# Mutating a minibinder against a heavy-metal-associated domain protein

The starting design is a 93-residue minibinder that rests its second and third helices against a heavy-metal-associated domain-containing protein from Flavobacteriaceae. All structures and binding effects here are computed, not measured in a laboratory.

Target sequence: MSFLSENVIPGNYGKKFTTDAKHPDEFKQIEENLMKLDGVKDVMFENGSKPTVFVIHTNKVVTVKAIEDKVKELELHAVPTGPFFPLA

Starting design: HHLRRRLRKEIVRLLRKLIKLVRKEVKSKKKRKIFIAILKLLLKVFKGEHPVEDYKEAIMILKQEIKQNKKSKKIVKALKKIIKVIRKLIAAH

On binder helix 2, Leu41, Leu42, Lys44 and Val45 gather around the target's Phe3 and Leu4, while Ile38 meets target Val61. On helix 3, Ile61 lies against target Leu4 and Val8, Glu57 hydrogen-bonds to target Ser2, and Gln64 bonds to the backbone of target Gly11.

Each variant is built from and compared with the reference, the best design so far. Mutations always refer to the binder.

## I34V and Q68Y

Do I34V and Q68Y improve or worsen binding?

Prediction: Neither; the pair looks neutral. On helix 2, the smaller Val34 still grazes target Val61 but no longer reaches Asp38. On helix 3, Tyr68 leans on target Lys60 as glutamine does. Little changes, and the starting design remains the reference.

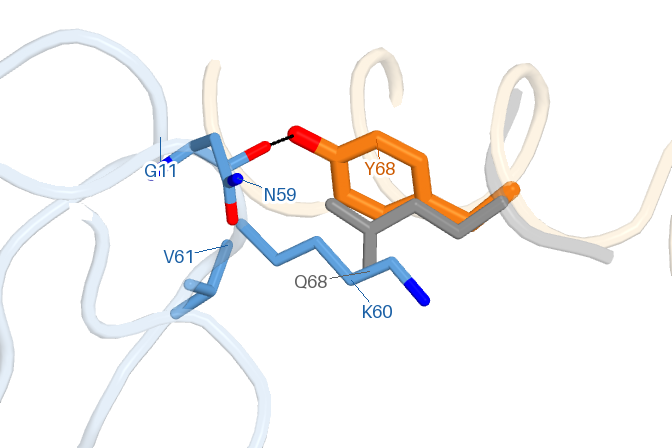
Q68Y beside target Gly11, Asn59, Lys60 and Val61, with the old side chain gray, the new one orange and target residues blue. In every panel, a dashed line is a polar contact in that particular model; the text follows the consensus of the predictions, so the two can differ.

## K30W

What does K30W do to binding strength?

Prediction: Modelled binding strength decreases. Lys30, on helix 2, hydrogen-bonds to the backbone of target Lys36. Tryptophan trades that bond for contact with target Leu37, apparently a poor exchange, and is not kept.

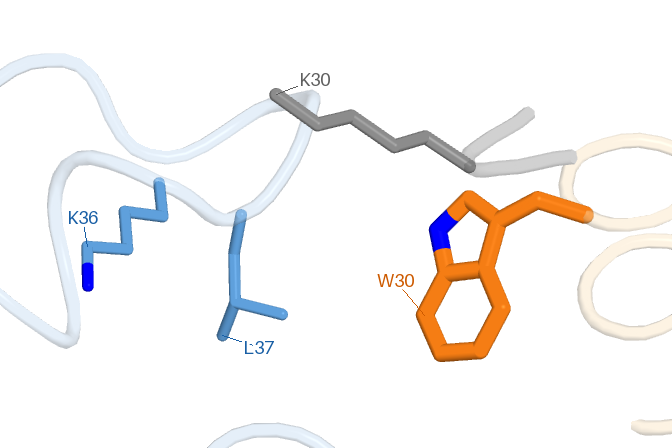
K30W beside target Lys36 and Leu37.

## D54E

How does D54E affect affinity?

Prediction: Computed affinity increases. Asp54, on helix 3, only skims target Ser2, Phe3 and Leu4. Glutamate settles against them and hydrogen-bonds to the backbone of Phe3 and Leu4. Its extra methylene probably brings the carboxylate within reach of the amide groups exposed at the start of the target's helix. D54E joins the reference.

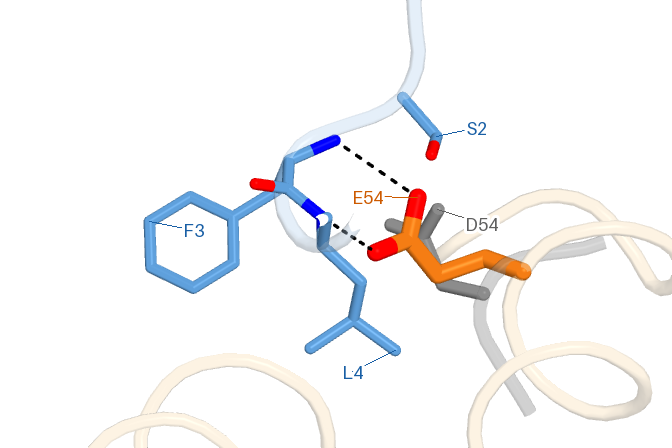
D54E beside target Ser2, Phe3 and Leu4.

## A58I

Does A58I help or hurt binding?

Prediction: It hurts badly. Ala58, on helix 3, hardly reaches target Leu4. Isoleucine makes firm contact, but binder Leu42 and Val45 lose their hold on that same leucine. Despite gains elsewhere along helix 3, the branched side chain seems to crowd out existing packing. Alanine stays.

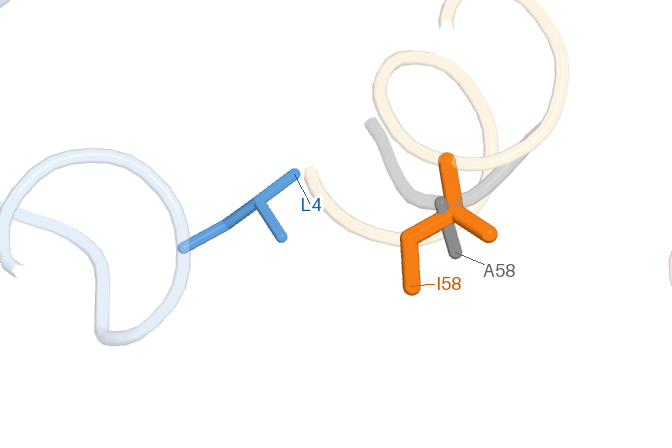
A58I beside target Leu4.

## L41F and E57R

What is the impact of L41F with E57R on binding strength?

Prediction: Expected binding strength falls sharply. On helix 2, Phe41 keeps leucine's contacts with target Phe3 and Asn7 but swaps Thr63 for Val8. On helix 3, Arg57 reverses the charge yet still hydrogen-bonds to target Ser2. Either the bulk or the charge could be responsible, and both mutations are dropped.

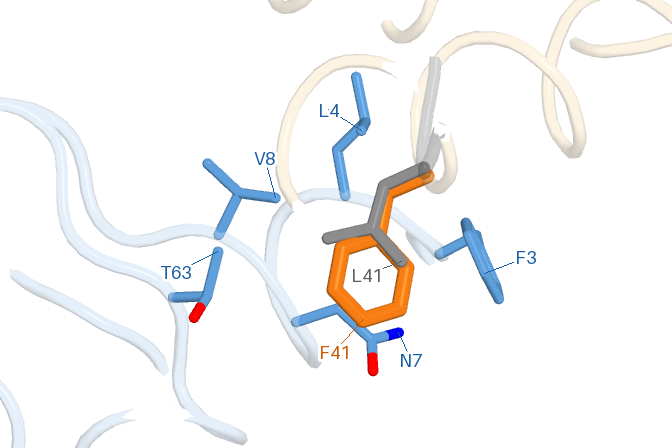
L41F among target Phe3, Leu4, Asn7, Val8 and Thr63.

## E65R

What effect does E65R have on affinity?

Prediction: Computed affinity drops steeply. Both side chains at this helix 3 position merely brush target Val61, so local contacts do not explain the result. Farther away, binder Lys30 and Lys31 lose contact with target Asp38, and Lys30 loses its backbone bond, perhaps reflecting a shifted pose. Glu65 stays.

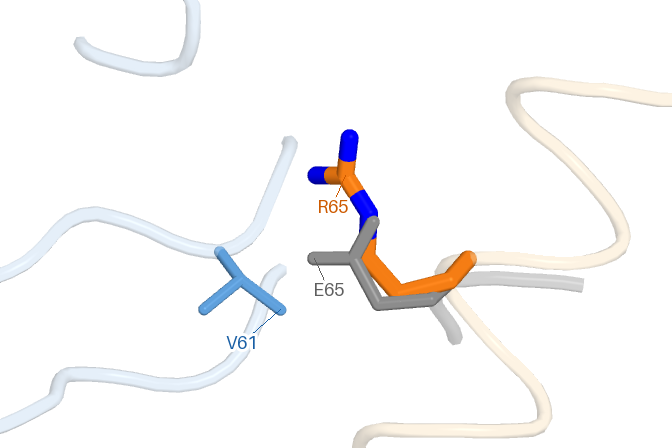
E65R beside target Val61.

## I61L

Is binding better or worse with I61L?

Prediction: It is worse. At binder position 61 on helix 3, leucine still meets target Leu4 and Val8, but touches target Pro10 in place of Val61. Binder Gln64 also loses its packing against target Gly11. The isomers are equal in size, so branching probably matters here. Isoleucine stays.

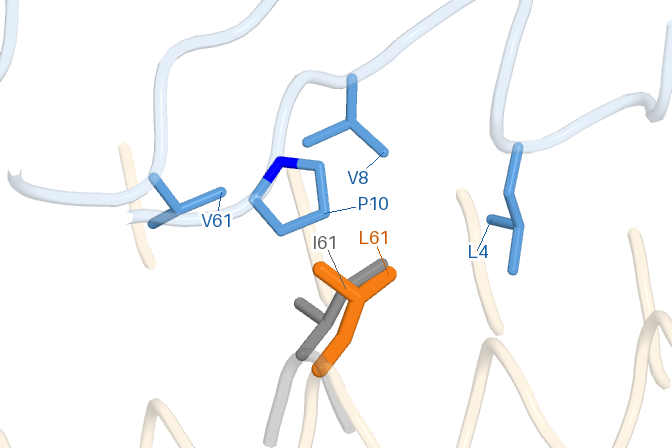
I61L among target Leu4, Val8, Pro10 and Val61.

## L41M

How does binding strength respond to L41M?

Prediction: Modelled binding strength decreases greatly. Like phenylalanine, methionine keeps target Phe3 and Asn7 and exchanges Thr63 for Val8, this time without an accompanying mutation. That modest shift hardly explains so large a loss, though leucine's compact shape may fit better than a flexible chain. Leu41 stays.

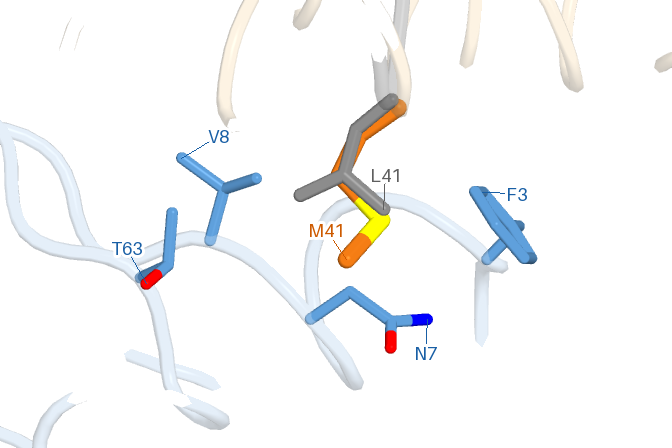
L41M among target Phe3, Asn7, Val8 and Thr63.

## Q64L

What happens to affinity with Q64L?

Prediction: Expected affinity falls sharply. Gln64, on helix 3, nestles against target Pro10, Gly11 and Val61 and hydrogen-bonds to the Gly11 backbone. Leucine's side chain cannot form that bond, a plausible cause, but the variant cannot be placed reliably enough to read its contacts. Glutamine stays.

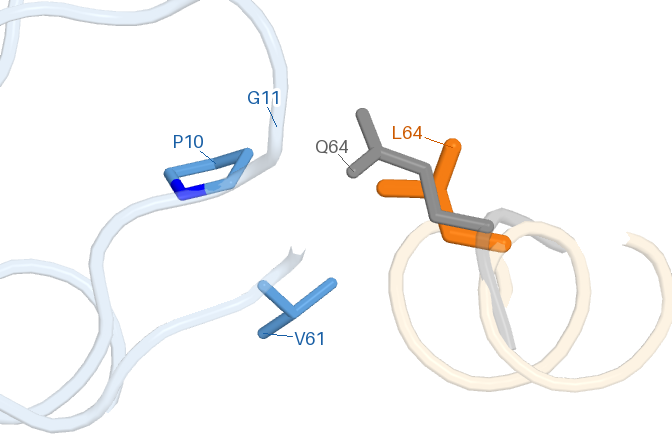
Q64L beside target Pro10, Gly11 and Val61.

## K30D and K31R

Do K30D and K31R together improve or worsen binding?

Prediction: They improve it. On helix 2, Asp30 gives up lysine's contacts with target Lys36, Leu37 and Asp38. Arg31, however, turns a simple contact with target Asp38 into a salt bridge and hydrogen-bonds to the backbone of target Val61, although it remains near the target's positive Lys60.

Arginine's broad guanidinium group suits such bridging, but neither mutation is tested alone, so the credit belongs to the pair. Both join D54E in the reference.

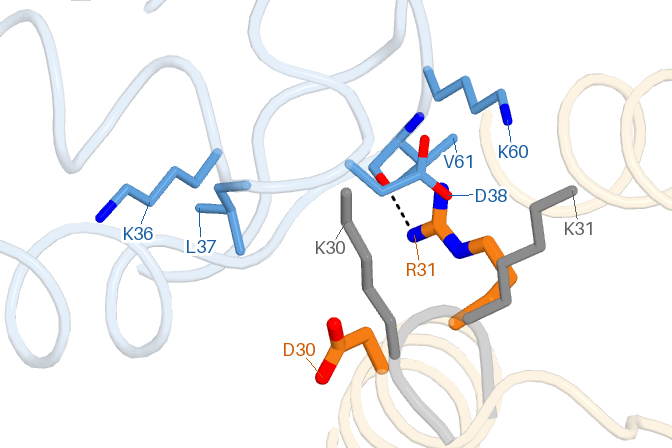
K30D and K31R beside target Lys36, Leu37, Asp38, Lys60 and Val61.

## L41R and E57D

What do L41R and E57D do to binding strength?

Prediction: Computed binding strength drops heavily. Arg41 keeps target Phe3 but leaves Asn7 for Val8, placing a charge among nonpolar groups. The shorter Asp57 loses the hydrogen bond to target Ser2. Either could be costly, and neither is kept.

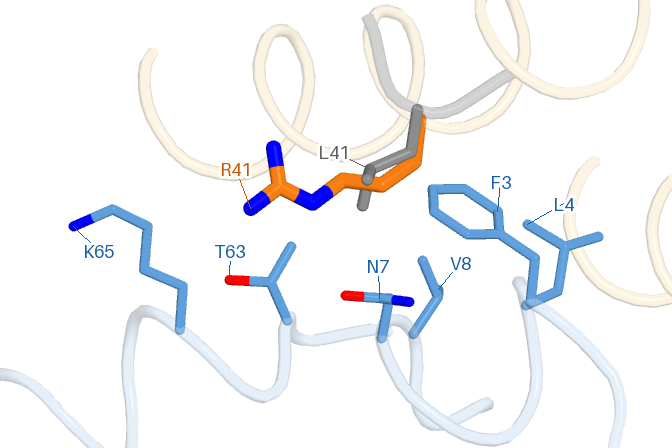
L41R among target Phe3, Leu4, Asn7, Val8, Thr63 and Lys65.

## R31N and E57T

How do R31N and E57T affect affinity?

Prediction: There is no discernible effect on modelled affinity. Asn31 loses arginine's salt bridge and backbone bond, only grazing target Asp38. Thr57 exchanges the bond to target Ser2 for contact with Leu4 and Phe84. A loss and a gain may cancel, or both may be small. The reference is unchanged.

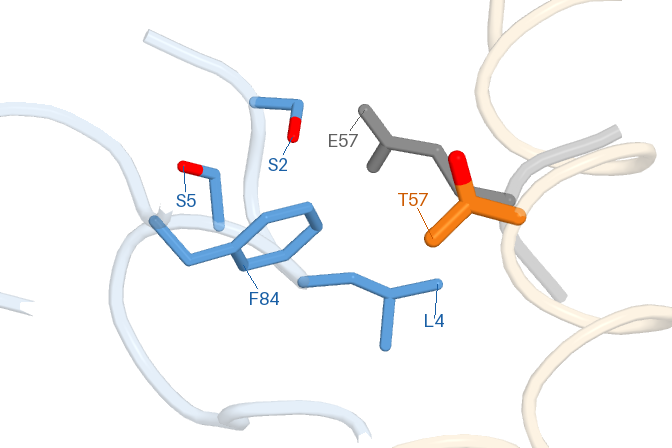
E57T beside target Ser2, Leu4, Ser5 and Phe84.

## Q64G

Does Q64G strengthen or weaken binding?

Prediction: It weakens binding greatly. Without a side chain, position 64 loses its hold on target Pro10, Gly11 and Val61, including the backbone hydrogen bond. Glycine may also loosen helix 3. Gln64 stays.

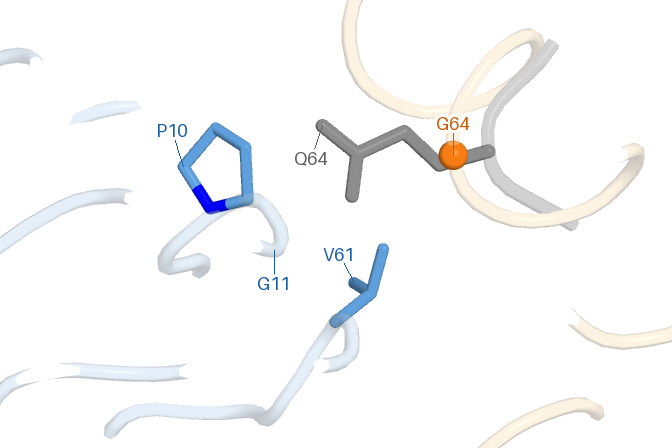
Q64G beside target Pro10, Gly11 and Val61.

## E57L

What is the impact of E57L on binding strength?

Prediction: Expected binding strength increases. Leu57 gives up glutamate's hydrogen bond to target Ser2 and lies against Leu4, Ser5 and Phe84, a largely nonpolar patch that likely suits it better than a carboxylate. Meanwhile, binder Glu54 takes over bonding to target Ser2. E57L joins the reference.

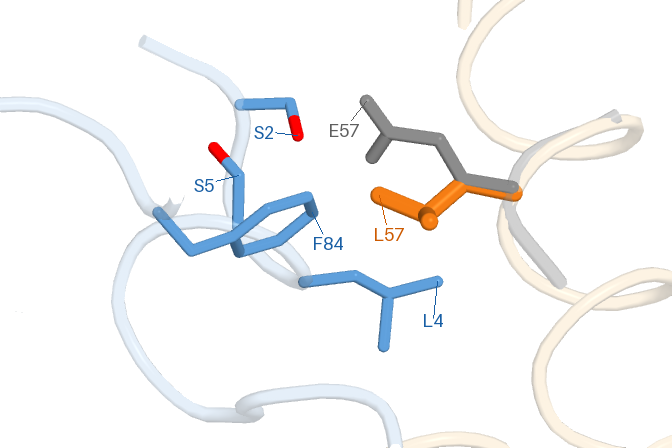
E57L beside target Ser2, Leu4, Ser5 and Phe84.

## I38S

What effect does I38S have on affinity?

Prediction: Computed affinity decreases. Ile38, on helix 2, covers target Val61, whereas the small, polar serine scarcely reaches it or Thr63. Binder Ile61 and Glu65 pick up contact with that valine, but apparently cannot replace the lost hydrophobic cover. Ile38 stays.

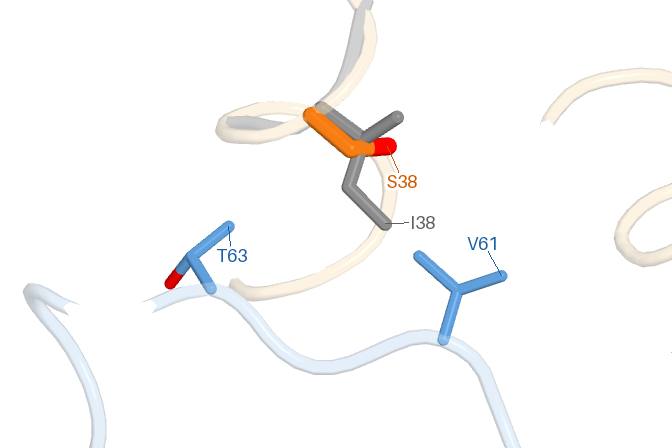
I38S beside target Val61 and Thr63.

## Q64N and E65Y

Do Q64N and E65Y help or hurt binding?

Prediction: They hurt it severely. Asn64 retains the bond to target Gly11 and contact with Val61 but loses Pro10. Tyr65 rests on target Val61, which glutamate only brushes. Both positions have already proved sensitive on their own, so the blame cannot be assigned. Keeping the hydrogen bond is not enough here, and the pair is dropped.

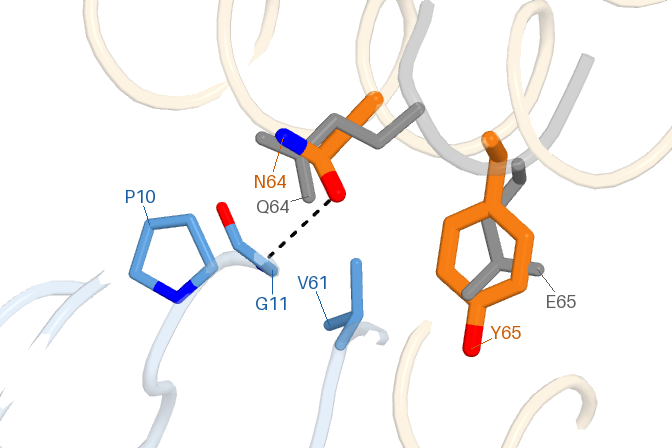
Q64N and E65Y beside target Pro10, Gly11 and Val61.

## A37N

How does affinity respond to A37N?

Prediction: Modelled affinity is about the same. Ala37, on helix 2, sits at the edge of target Thr63, and asparagine reaches it and forms a hydrogen bond. That bond may only repay the cost of displacing water from the polar groups. The reference stands.

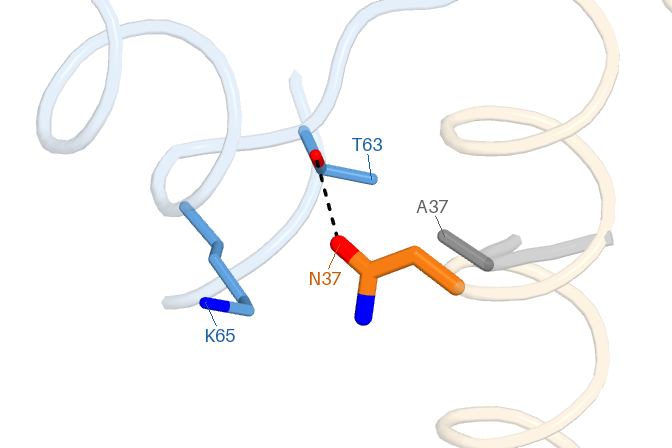
A37N beside target Thr63 and Lys65.

## The final design: K30D, K31R, D54E and E57L

The best design carries these four mutations. It is predicted to bind far better than the start, and its interface is modelled with confidence.

Final design: HHLRRRLRKEIVRLLRKLIKLVRKEVKSKDRRKIFIAILKLLLKVFKGEHPVEEYKLAIMILKQEIKQNKKSKKIVKALKKIIKVIRKLIAAH

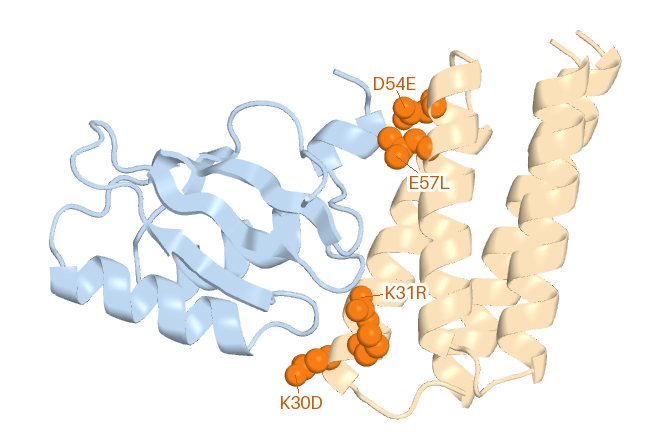
The final complex, with the target pale blue, the binder pale orange and the side chains that differ from the start as orange spheres.

## What this target wants from a binder

The predictions favor closely fitted hydrophobic side chains around the target's Phe3, Leu4, Val8 and Val61, supplied by binder Ile38, Leu41, Leu42, Val45 and Ile61. Leucine at 57 extends this surface to target Phe84, while binder Met60 covers target Pro10 and Tyr13.

They also favor polar side chains long enough to reach the target's backbone: glutamate at 54 for Phe3 and Leu4, and glutamine at 64 for Gly11. Arginine at 31, bridging target Asp38 and the Val61 backbone, is favored together with aspartate at 30.

The changes to avoid in the binder, by the same predictions, are extra bulk at 58, tryptophan at 30, a small polar residue at 38, arginine at 65 and any of the tested replacements for Gln64. Even conservative swaps at Leu41 and Ile61 lower computed affinity, which suggests that this surface needs matching shape as well as hydrophobicity.